The binder in this story covers a patch made mostly of loops on a Pr6Pr family membrane protein from Streptomyces. One stretch is rich in aromatic rings and prolines, with charged residues close by, while another mixes leucines with small and polar side chains. The binder is a 92-residue miniprotein. All structures and binding effects here come from a computer model, and none has been measured.

Target: MAKRAFVGGYRWVFGLLDLAILGESVSLALQQGKTVADQVSYFTFLSNLLATVVLLAGAWPWTGRDSRIYDLLRVAATTYMVITGIVYNLLLSHTLLGMSARVNTVHHRIMPVVMVLDRLIDPVKQRPTRRARLLVPLLPLLYVVYTEVRGLAVNWYPYYFLDPRPHGYGRVALYVGAMIVSGALYKLGTTFVGRAVARRRRGRADRPGRPPGHDGDQ

Starting binder: GTQTETKKLNLTQAIKVIVTYDEGKKKYRVEVEVYDIDKKTGKETLKSKKVREVPKSDPASEVLVTVEVDGQPLQLFIMAFKDGNQVYQLGQ

This is the structural model for those sequences.
Amino acid sequence: MAKRAFVGGYRWVFGLLDLAILGESVSLALQQGKTVADQVSYFTFLSNLLATVVLLAGAWPWTGRDSRIYDLLRVAATTYMVITGIVYNLLLSHTLLGMSARVNTVHHRIMPVVMVLDRLIDPVKQRPTRRARLLVPLLPLLYVVYTEVRGLAVNWYPYYFLDPRPHGYGRVALYVGAMIVSGALYKLGTTFVGRAVARRRRGRADRPGRPPGHDGDQ
Amino acid sequence: GTQTETKKLNLTQAIKVIVTYDEGKKKYRVEVEVYDIDKKTGKETLKSKKVREVPKSDPASEVLVTVEVDGQPLQLFIMAFKDGNQVYQLGQ
Repeated sequence: MAKRAFVGGYRWVFGLLDLAILGESVSLALQQGKTVADQVSYFTFLSNLLATVVLLAGAWPWTGRDSRIYDLLRVAATTYMVITGIVYNLLLSHTLLGMSARVNTVHHRIMPVVMVLDRLIDPVKQRPTRRARLLVPLLPLLYVVYTEVRGLAVNWYPYYFLDPRPHGYGRVALYVGAMIVSGALYKLGTTFVGRAVARRRRGRADRPGRPPGHDGDQ
Repeated sequence: GTQTETKKLNLTQAIKVIVTYDEGKKKYRVEVEVYDIDKKTGKETLKSKKVREVPKSDPASEVLVTVEVDGQPLQLFIMAFKDGNQVYQLGQ
């Protein structure tokens, strides 16, 4: 009961926060002379939109969360938020600070952490199939293709590291490759931590003084 | 020619990026101007200005310009083209 209320509570709070910050990001983009089409072409925007939807959907009574599709969306949202956080730390944060400190902090730092912690606090119950898990990282690659194709048509790119005009597509491919490797290492690290935590919990469950009803029952 | 991109950072601050191509020298002149905006009148007052010149490079010329806004650095990565420019605000 307390854990269910806690999970619903933080999902509601951060989901509404992120939704408000998505709205603020569009308002700022328009003030900066960007179109709505340009603003929604940022991977950061798309990943936070998905994270908002996932959090708000999961903030309602937790007893409906056995859907395979919802579990897939949670995996996708967390994966894309990890990519967003990694890209920010590697390629964007080293060169400080737009006027949008609130938007930057929420979308690039707070929300990636929230989504990782949400997965640790309330693990996915219906794991996606191997094919579905492979499809989740495919969508960021399709996003890169979309960005490159759109850039040829409208002569605008959302990120300097996806802009092929000064250094060619080879440089873009190197950046994309580095981001893929970084995301894989981050995901591997979280898997290792999860396995280590599970081993420590099993070690505690085997200690004398654990309440009966598991290993010693009948 | 001359190409201008204005960014309104917030209600009290704006940045103008002015890219001019000099065909005779085959150089781009990139000018970044920082303005304060009076909340009541909307009057823009120039606070600082940085100018960089870069040779024309195909397909684009690149320049990094750092300006100070309210004591904080703001880095703009500017790509200049014959028929346009794109400004990337680093940290976005």

At the outset, the binder's Gln86 and Tyr88 lie along the target's Trp156 to Tyr160, with hydrogen bonds to the Tyr157 backbone, Asp163 and Arg165. The binder's Glu62 reaches target His167, and its C-terminal tail sits near target Leu92 and Asn104. Each variant mutates the current lead, initially this starting design, and is compared with it.

What happens with N10E in strand 1 and Q86S in strand 7?

Prediction: The variant ranks far worse, and the model cannot place it reliably. The binder's Asn10 has no consistent contact to lose, but Gln86 rests against target Trp156 and hydrogen-bonds to Arg165 and the Tyr157 backbone. Serine is probably too short to do the same, though the mutations are not tested separately.

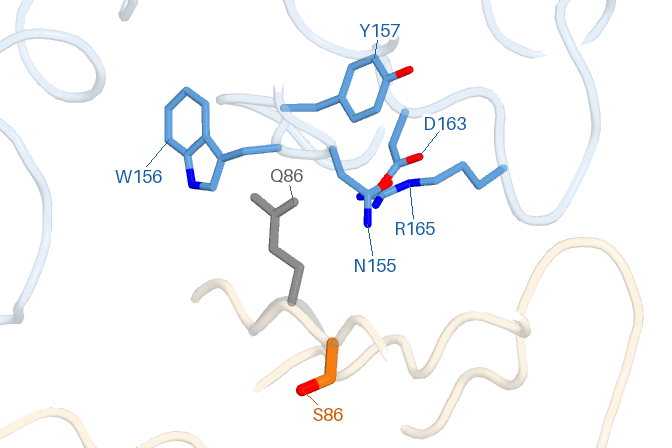
Q86S overlaid on the starting pose near target Trp156, Tyr157 and Arg165, with the old side chain gray, the new one orange and target residues blue. The close-ups each come from a single predicted structure, whose polar contacts are dashed; the text follows the consensus of the predictions, so the two can differ.

How do P73A and M79R, both in strand 6, fare?

Prediction: They are strongly deleterious, leaving no dependable pose. The binder's Pro73 only grazes target Leu97, whereas Met79 lies against Asp163 and Pro166. Arginine might seem a good partner for the aspartate, but it would also bring positive charge close to target Arg165.

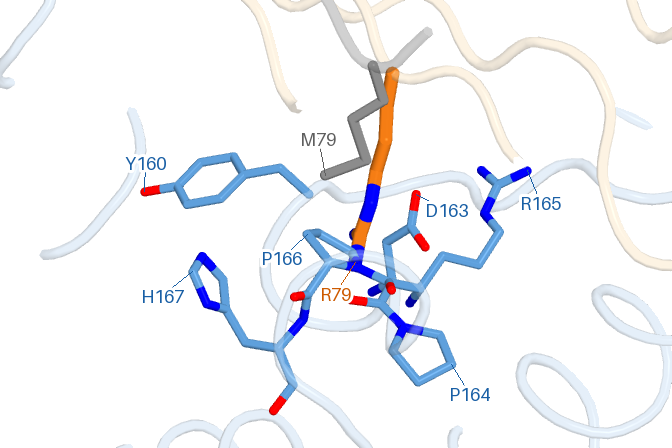
M79R overlaid on the starting pose near target Asp163, Arg165 and Pro166.

What about three loop mutations, L11D, L90P and G91D?

Prediction: This variant ranks far better and becomes the current lead. The binder's tail rearranges. Where Leu90 touched target Tyr160, Pro90 meets Leu92 and His94. Asp91 settles against Ser100, giving up the glycine's backbone hydrogen bonds to Leu92 and Asn104. Position 11 stays out of contact, and the binder's Ala60 takes over from Phe81 against target Arg165. Proline's rigid ring may hold the tail in a favorable shape, but the gain belongs to the trio.

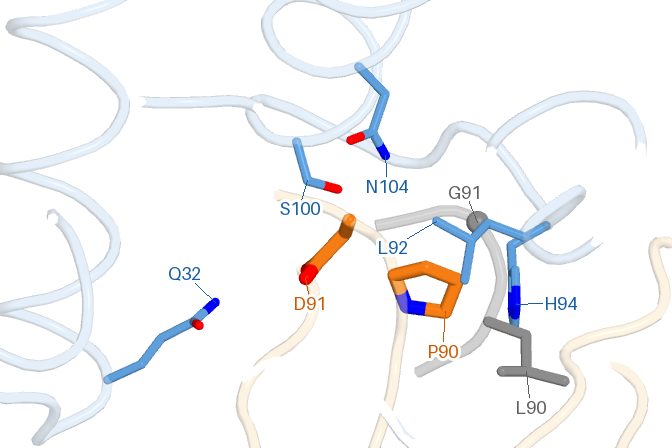
L90P and G91D near target Leu92, His94 and Ser100, with the old binder overlaid on the new pose.

What follows from E62K, F81N and Q86Y, in strands 5, 6 and 7?

Prediction: The design ranks much worse, with its placement uncertain. The binder's Glu62 sits against target Pro166 and hydrogen-bonds to His167, and lysine reverses its charge. Tyrosine at 86 is probably a poor fit for the glutamine's hydrogen bonds. Phe81 makes only light contact with target Asn155 and Arg165, so it seems the lesser suspect.

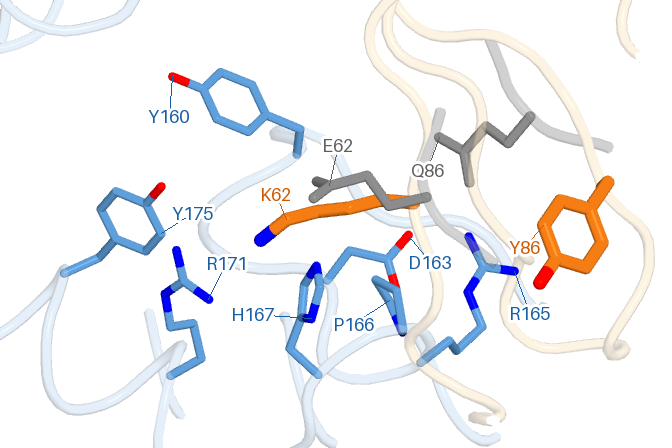
E62K and Q86Y overlaid on the earlier pose near target Arg165, His167 and Arg171.

Where does Q3K in strand 1 take the design when paired with P90L in the tail?

Prediction: To a far worse rank. Binder position 3 has no lasting contact in either form. The restored Leu90 returns to target Tyr160, abandoning the proline's contacts with Leu92 and His94, which suggests that proline matters here.

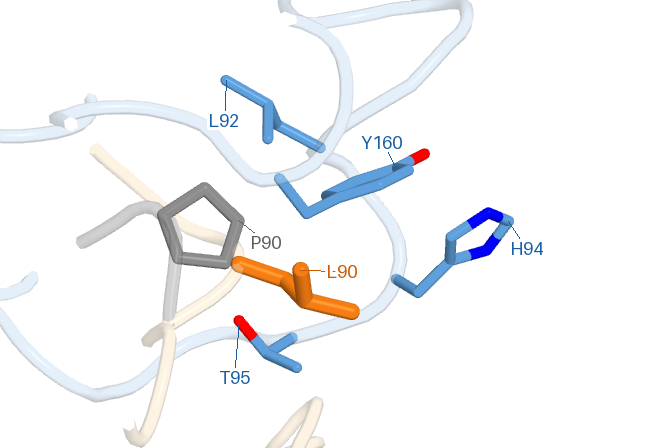
P90L among target Leu92, His94 and Tyr160.

And if P90L is paired with N10I in strand 1?

Prediction: The variant ranks worse. This time the binder's Leu90 touches target Leu92, Ser93 and Tyr160, with a backbone hydrogen bond to Ser93. Ile10 lies against target Gly98, which the asparagine only brushed. Leucine has now lost out with two different partners, even when making extra contacts, so the shape of the tail may count for more.

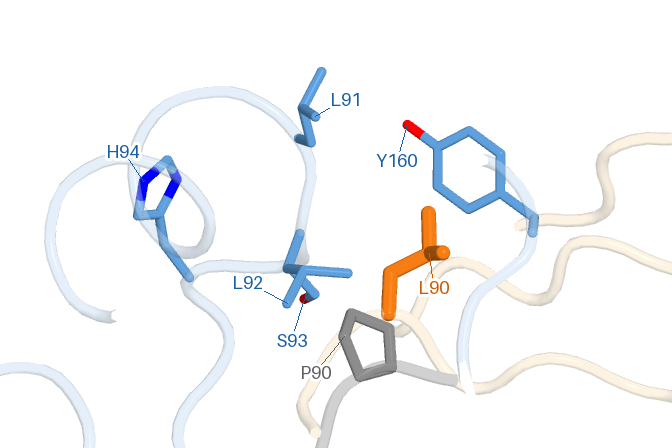
P90L beside target Leu92, Ser93 and Tyr160.

How does N10I do alongside Q89N in the tail?

Prediction: The pair is beneficial, and this variant becomes the current lead. The binder's Ile10 nestles against target Gly98 and Met99, and the backbone of neighboring Leu9 gains a hydrogen bond to target Gln32. Position 89 makes no regular contact before or after. A nonpolar side chain meeting methionine is a plausible explanation, though Q89N could help indirectly.

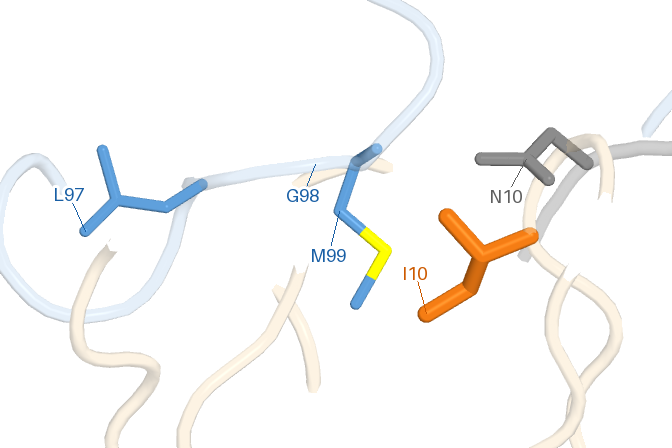
N10I beside target Leu97, Gly98 and Met99.

What is the effect of A60G in a loop and F77L in strand 6?

Prediction: It is strongly deleterious. Both side chains shrink. Without alanine's methyl group, binder position 60 only skims target Arg165 and Pro166. Leu77 keeps target Tyr160 but loses Thr95, which the phenylalanine ring also reached. A salt bridge that the current lead makes between binder Glu62 and target Arg171 disappears too, as does the hydrogen bond to Gln32.

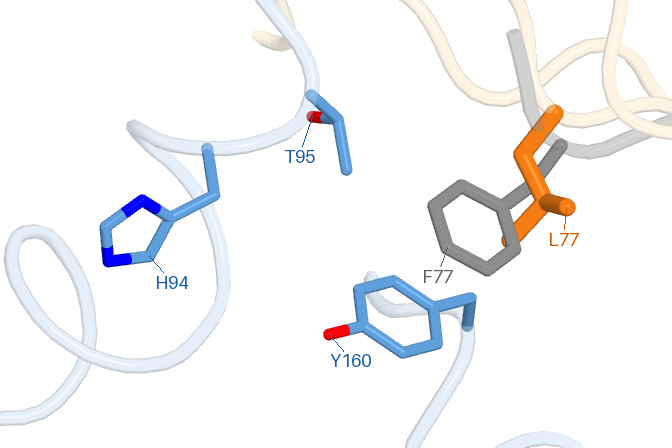
F77L near target His94, Thr95 and Tyr160.

How does the design respond to P59H in a loop and Y88L in strand 7?

Prediction: It ranks far worse and has no trustworthy pose. The binder's Tyr88 spans target Tyr157 through Tyr160 and hydrogen-bonds to Asp163. Leucine offers neither the broad ring nor the hydroxyl. Replacing binder Pro59, which leans on target Arg165, may add to the damage.

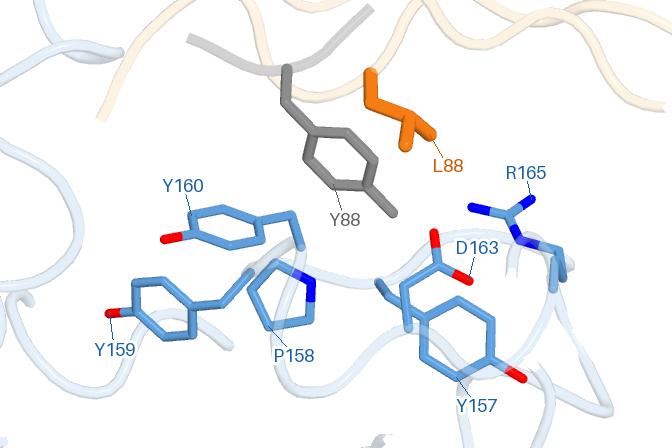
Y88L beside target Tyr157 to Tyr160 and Asp163.

What do K7F in strand 1 and the loop mutation P59D bring?

Prediction: A much worse ranking. The binder's Phe7 finds target Lys34, where the lysine only grazed Gln32. Asp59, despite its complementary charge, fails to keep the proline's contact with target Arg165. New contacts form with target Met99 and His108, but binder Leu9 loses its bond to Gln32 and Ile10 leaves Gly98.

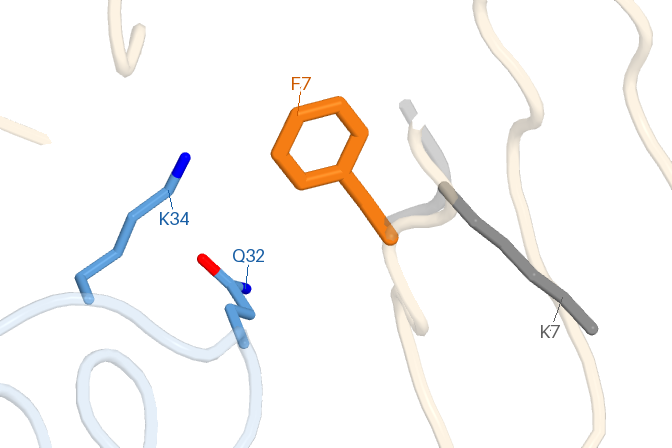
K7F near target Gln32 and Lys34, with the old binder overlaid on the new pose.

What about E62Q in strand 5 with Y88I in strand 7?

Prediction: These are strongly deleterious, and the pose is unresolved. Glutamine preserves the size of binder Glu62 but removes the charge that pairs with target Arg171. Isoleucine, like leucine, lacks Tyr88's ring and its hydroxyl for target Asp163. Either loss could be responsible.

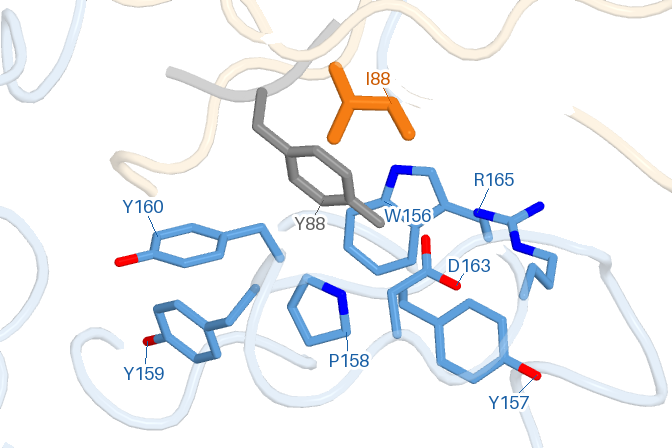
Y88I beside target Tyr157 to Tyr160 and Asp163.

How do the loop mutations D11A and A60L turn out?

Prediction: The variant ranks far worse, with no reliable placement. The binder's Asp11 has no stable target contact, while Ala60 sits against target Arg165. Leucine may crowd that spot. Together with the glycine result, this hints that alanine is about the size that fits.

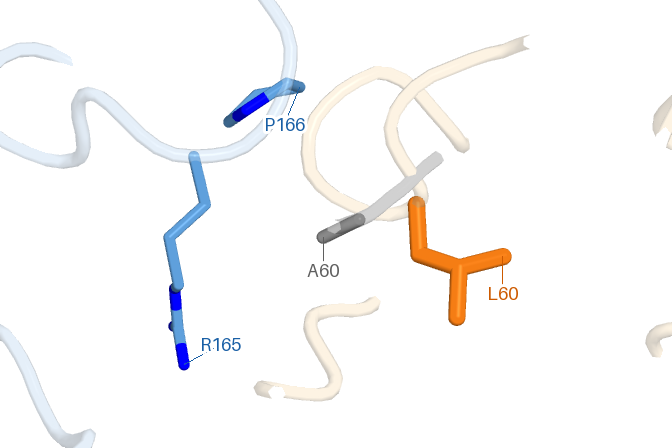
A60L overlaid on the earlier pose near target Arg165 and Pro166.

What comes of P73K and F81A in strand 6, plus Q86H in strand 7?

Prediction: The rank is much worse, and the model cannot settle on a pose. The binder's Pro73 and Phe81 touch the target only lightly, while Gln86 bonds to target Tyr157 and Arg165. Histidine can form hydrogen bonds too, but its ring may not reproduce the geometry of glutamine's flexible amide.

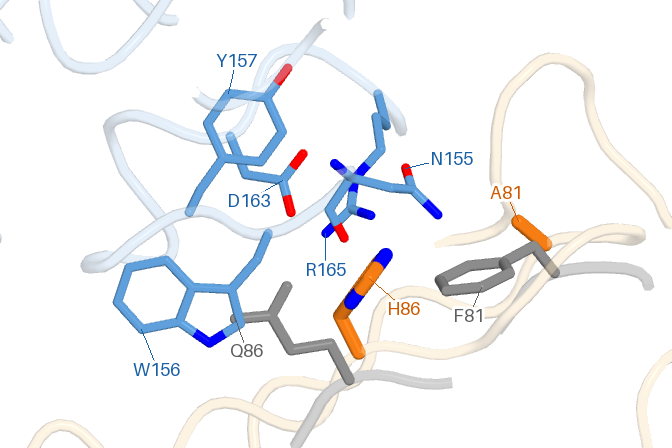
Q86H and F81A overlaid on the earlier pose near target Asn155, Trp156, Tyr157 and Arg165.

What happens at the tip of the tail with D91E and Q92L?

Prediction: The pair is strongly deleterious. The binder's Glu91 touches target Met99, as the aspartate does in the current lead, but binder position 92 trades target Tyr42 for Gln32 and Lys34. Binder Leu9 loses its bond to Gln32 and Ile10 slips off Gly98, so the altered tail may be displacing strand 1.

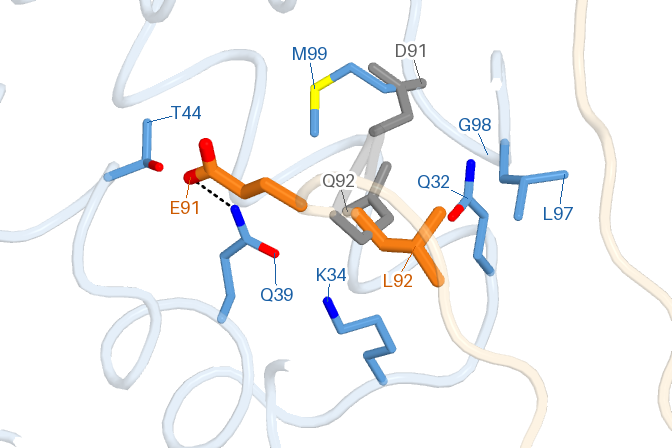
Q92L and D91E near target Gln32, Lys34 and Met99.

And with L9A in strand 1, plus D91L and Q92D in the tail?

Prediction: This combination ranks far worse. The binder's Asp92 keeps target Tyr42 and adds a salt bridge to Lys34, while Ala9 retains the backbone bond to Gln32. However, binder Leu91 leaves target Met99 and merely brushes Asn104, and Ile10 loses Gly98. The new salt bridge evidently does not make up for the other changes.

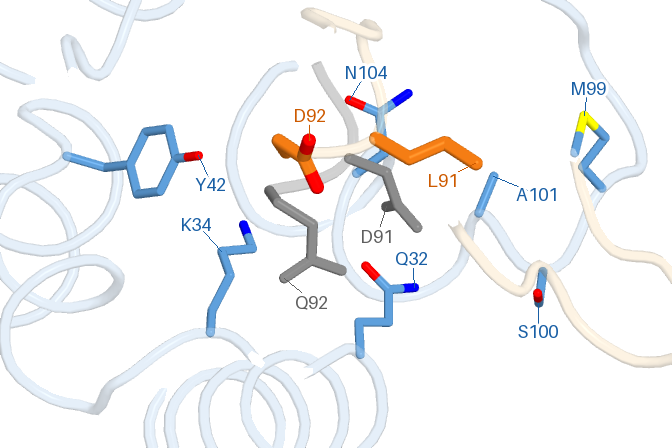
Q92D and D91L near target Lys34, Tyr42, Met99 and Asn104.

How do Q72I and L74K in strand 6 fare?

Prediction: They are strongly deleterious, and the binder shifts position. Its Gln72 rests on target Leu97, and its Leu74 on Thr95 and Leu96, but both replacements only graze Leu97. Binder Ile10 also comes off Gly98. A charged lysine is probably ill suited to this leucine-rich stretch.

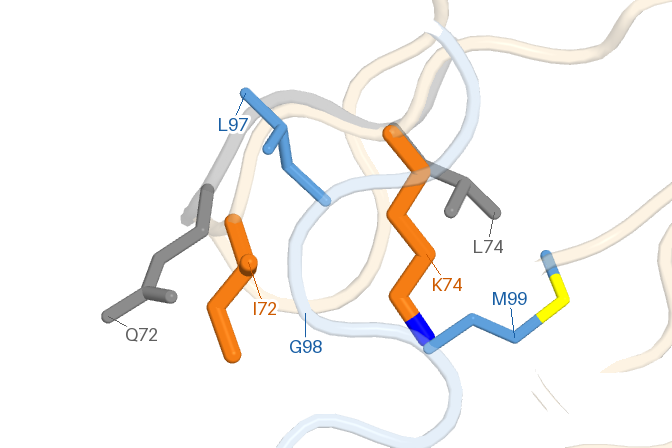
L74K and Q72I near target Leu97, Gly98 and Met99, with the old binder overlaid on the new pose.

The best design overall is the seventh variant, carrying L11D, L90P and G91D together with N10I and Q89N. It ranks far better than the start, and its predicted interface is confident.

Final binder: GTQTETKKLIDTQAIKVIVTYDEGKKKYRVEVEVYDIDKKTGKETLKSKKVREVPKSDPASEVLVTVEVDGQPLQLFIMAFKDGNQVYNPDQ

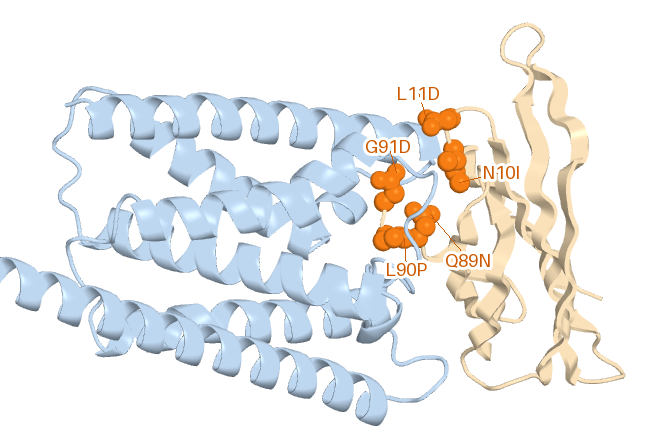
The final complex, with the target pale blue, the binder pale orange and side chains that differ from the start as orange spheres.

So what does this target want? Every variant combines mutations, so lessons about single positions are inferences. Along the target's aromatic loop, the predictions favor a binder with glutamine's amide at 86 and tyrosine's ring and hydroxyl at 88. Nearby, they favor a negative charge at 62 for target His167 and Arg171, uncharged Met79 against Pro166, and compact Pro59 and Ala60 against Arg165.

Along the target's Leu92 to Met99, they favor nonpolar binder side chains: Ile10, Leu74, the Phe77 ring and a rigid Pro90, supported by Gln72 and a tail ending in Asp91 and Gln92. They argue against replacing Gln86 or Tyr88, removing the charge at 62, putting positive charges at 74 or 79, and chasing a new contact at the edge when it pulls Ile10 away from target Gly98.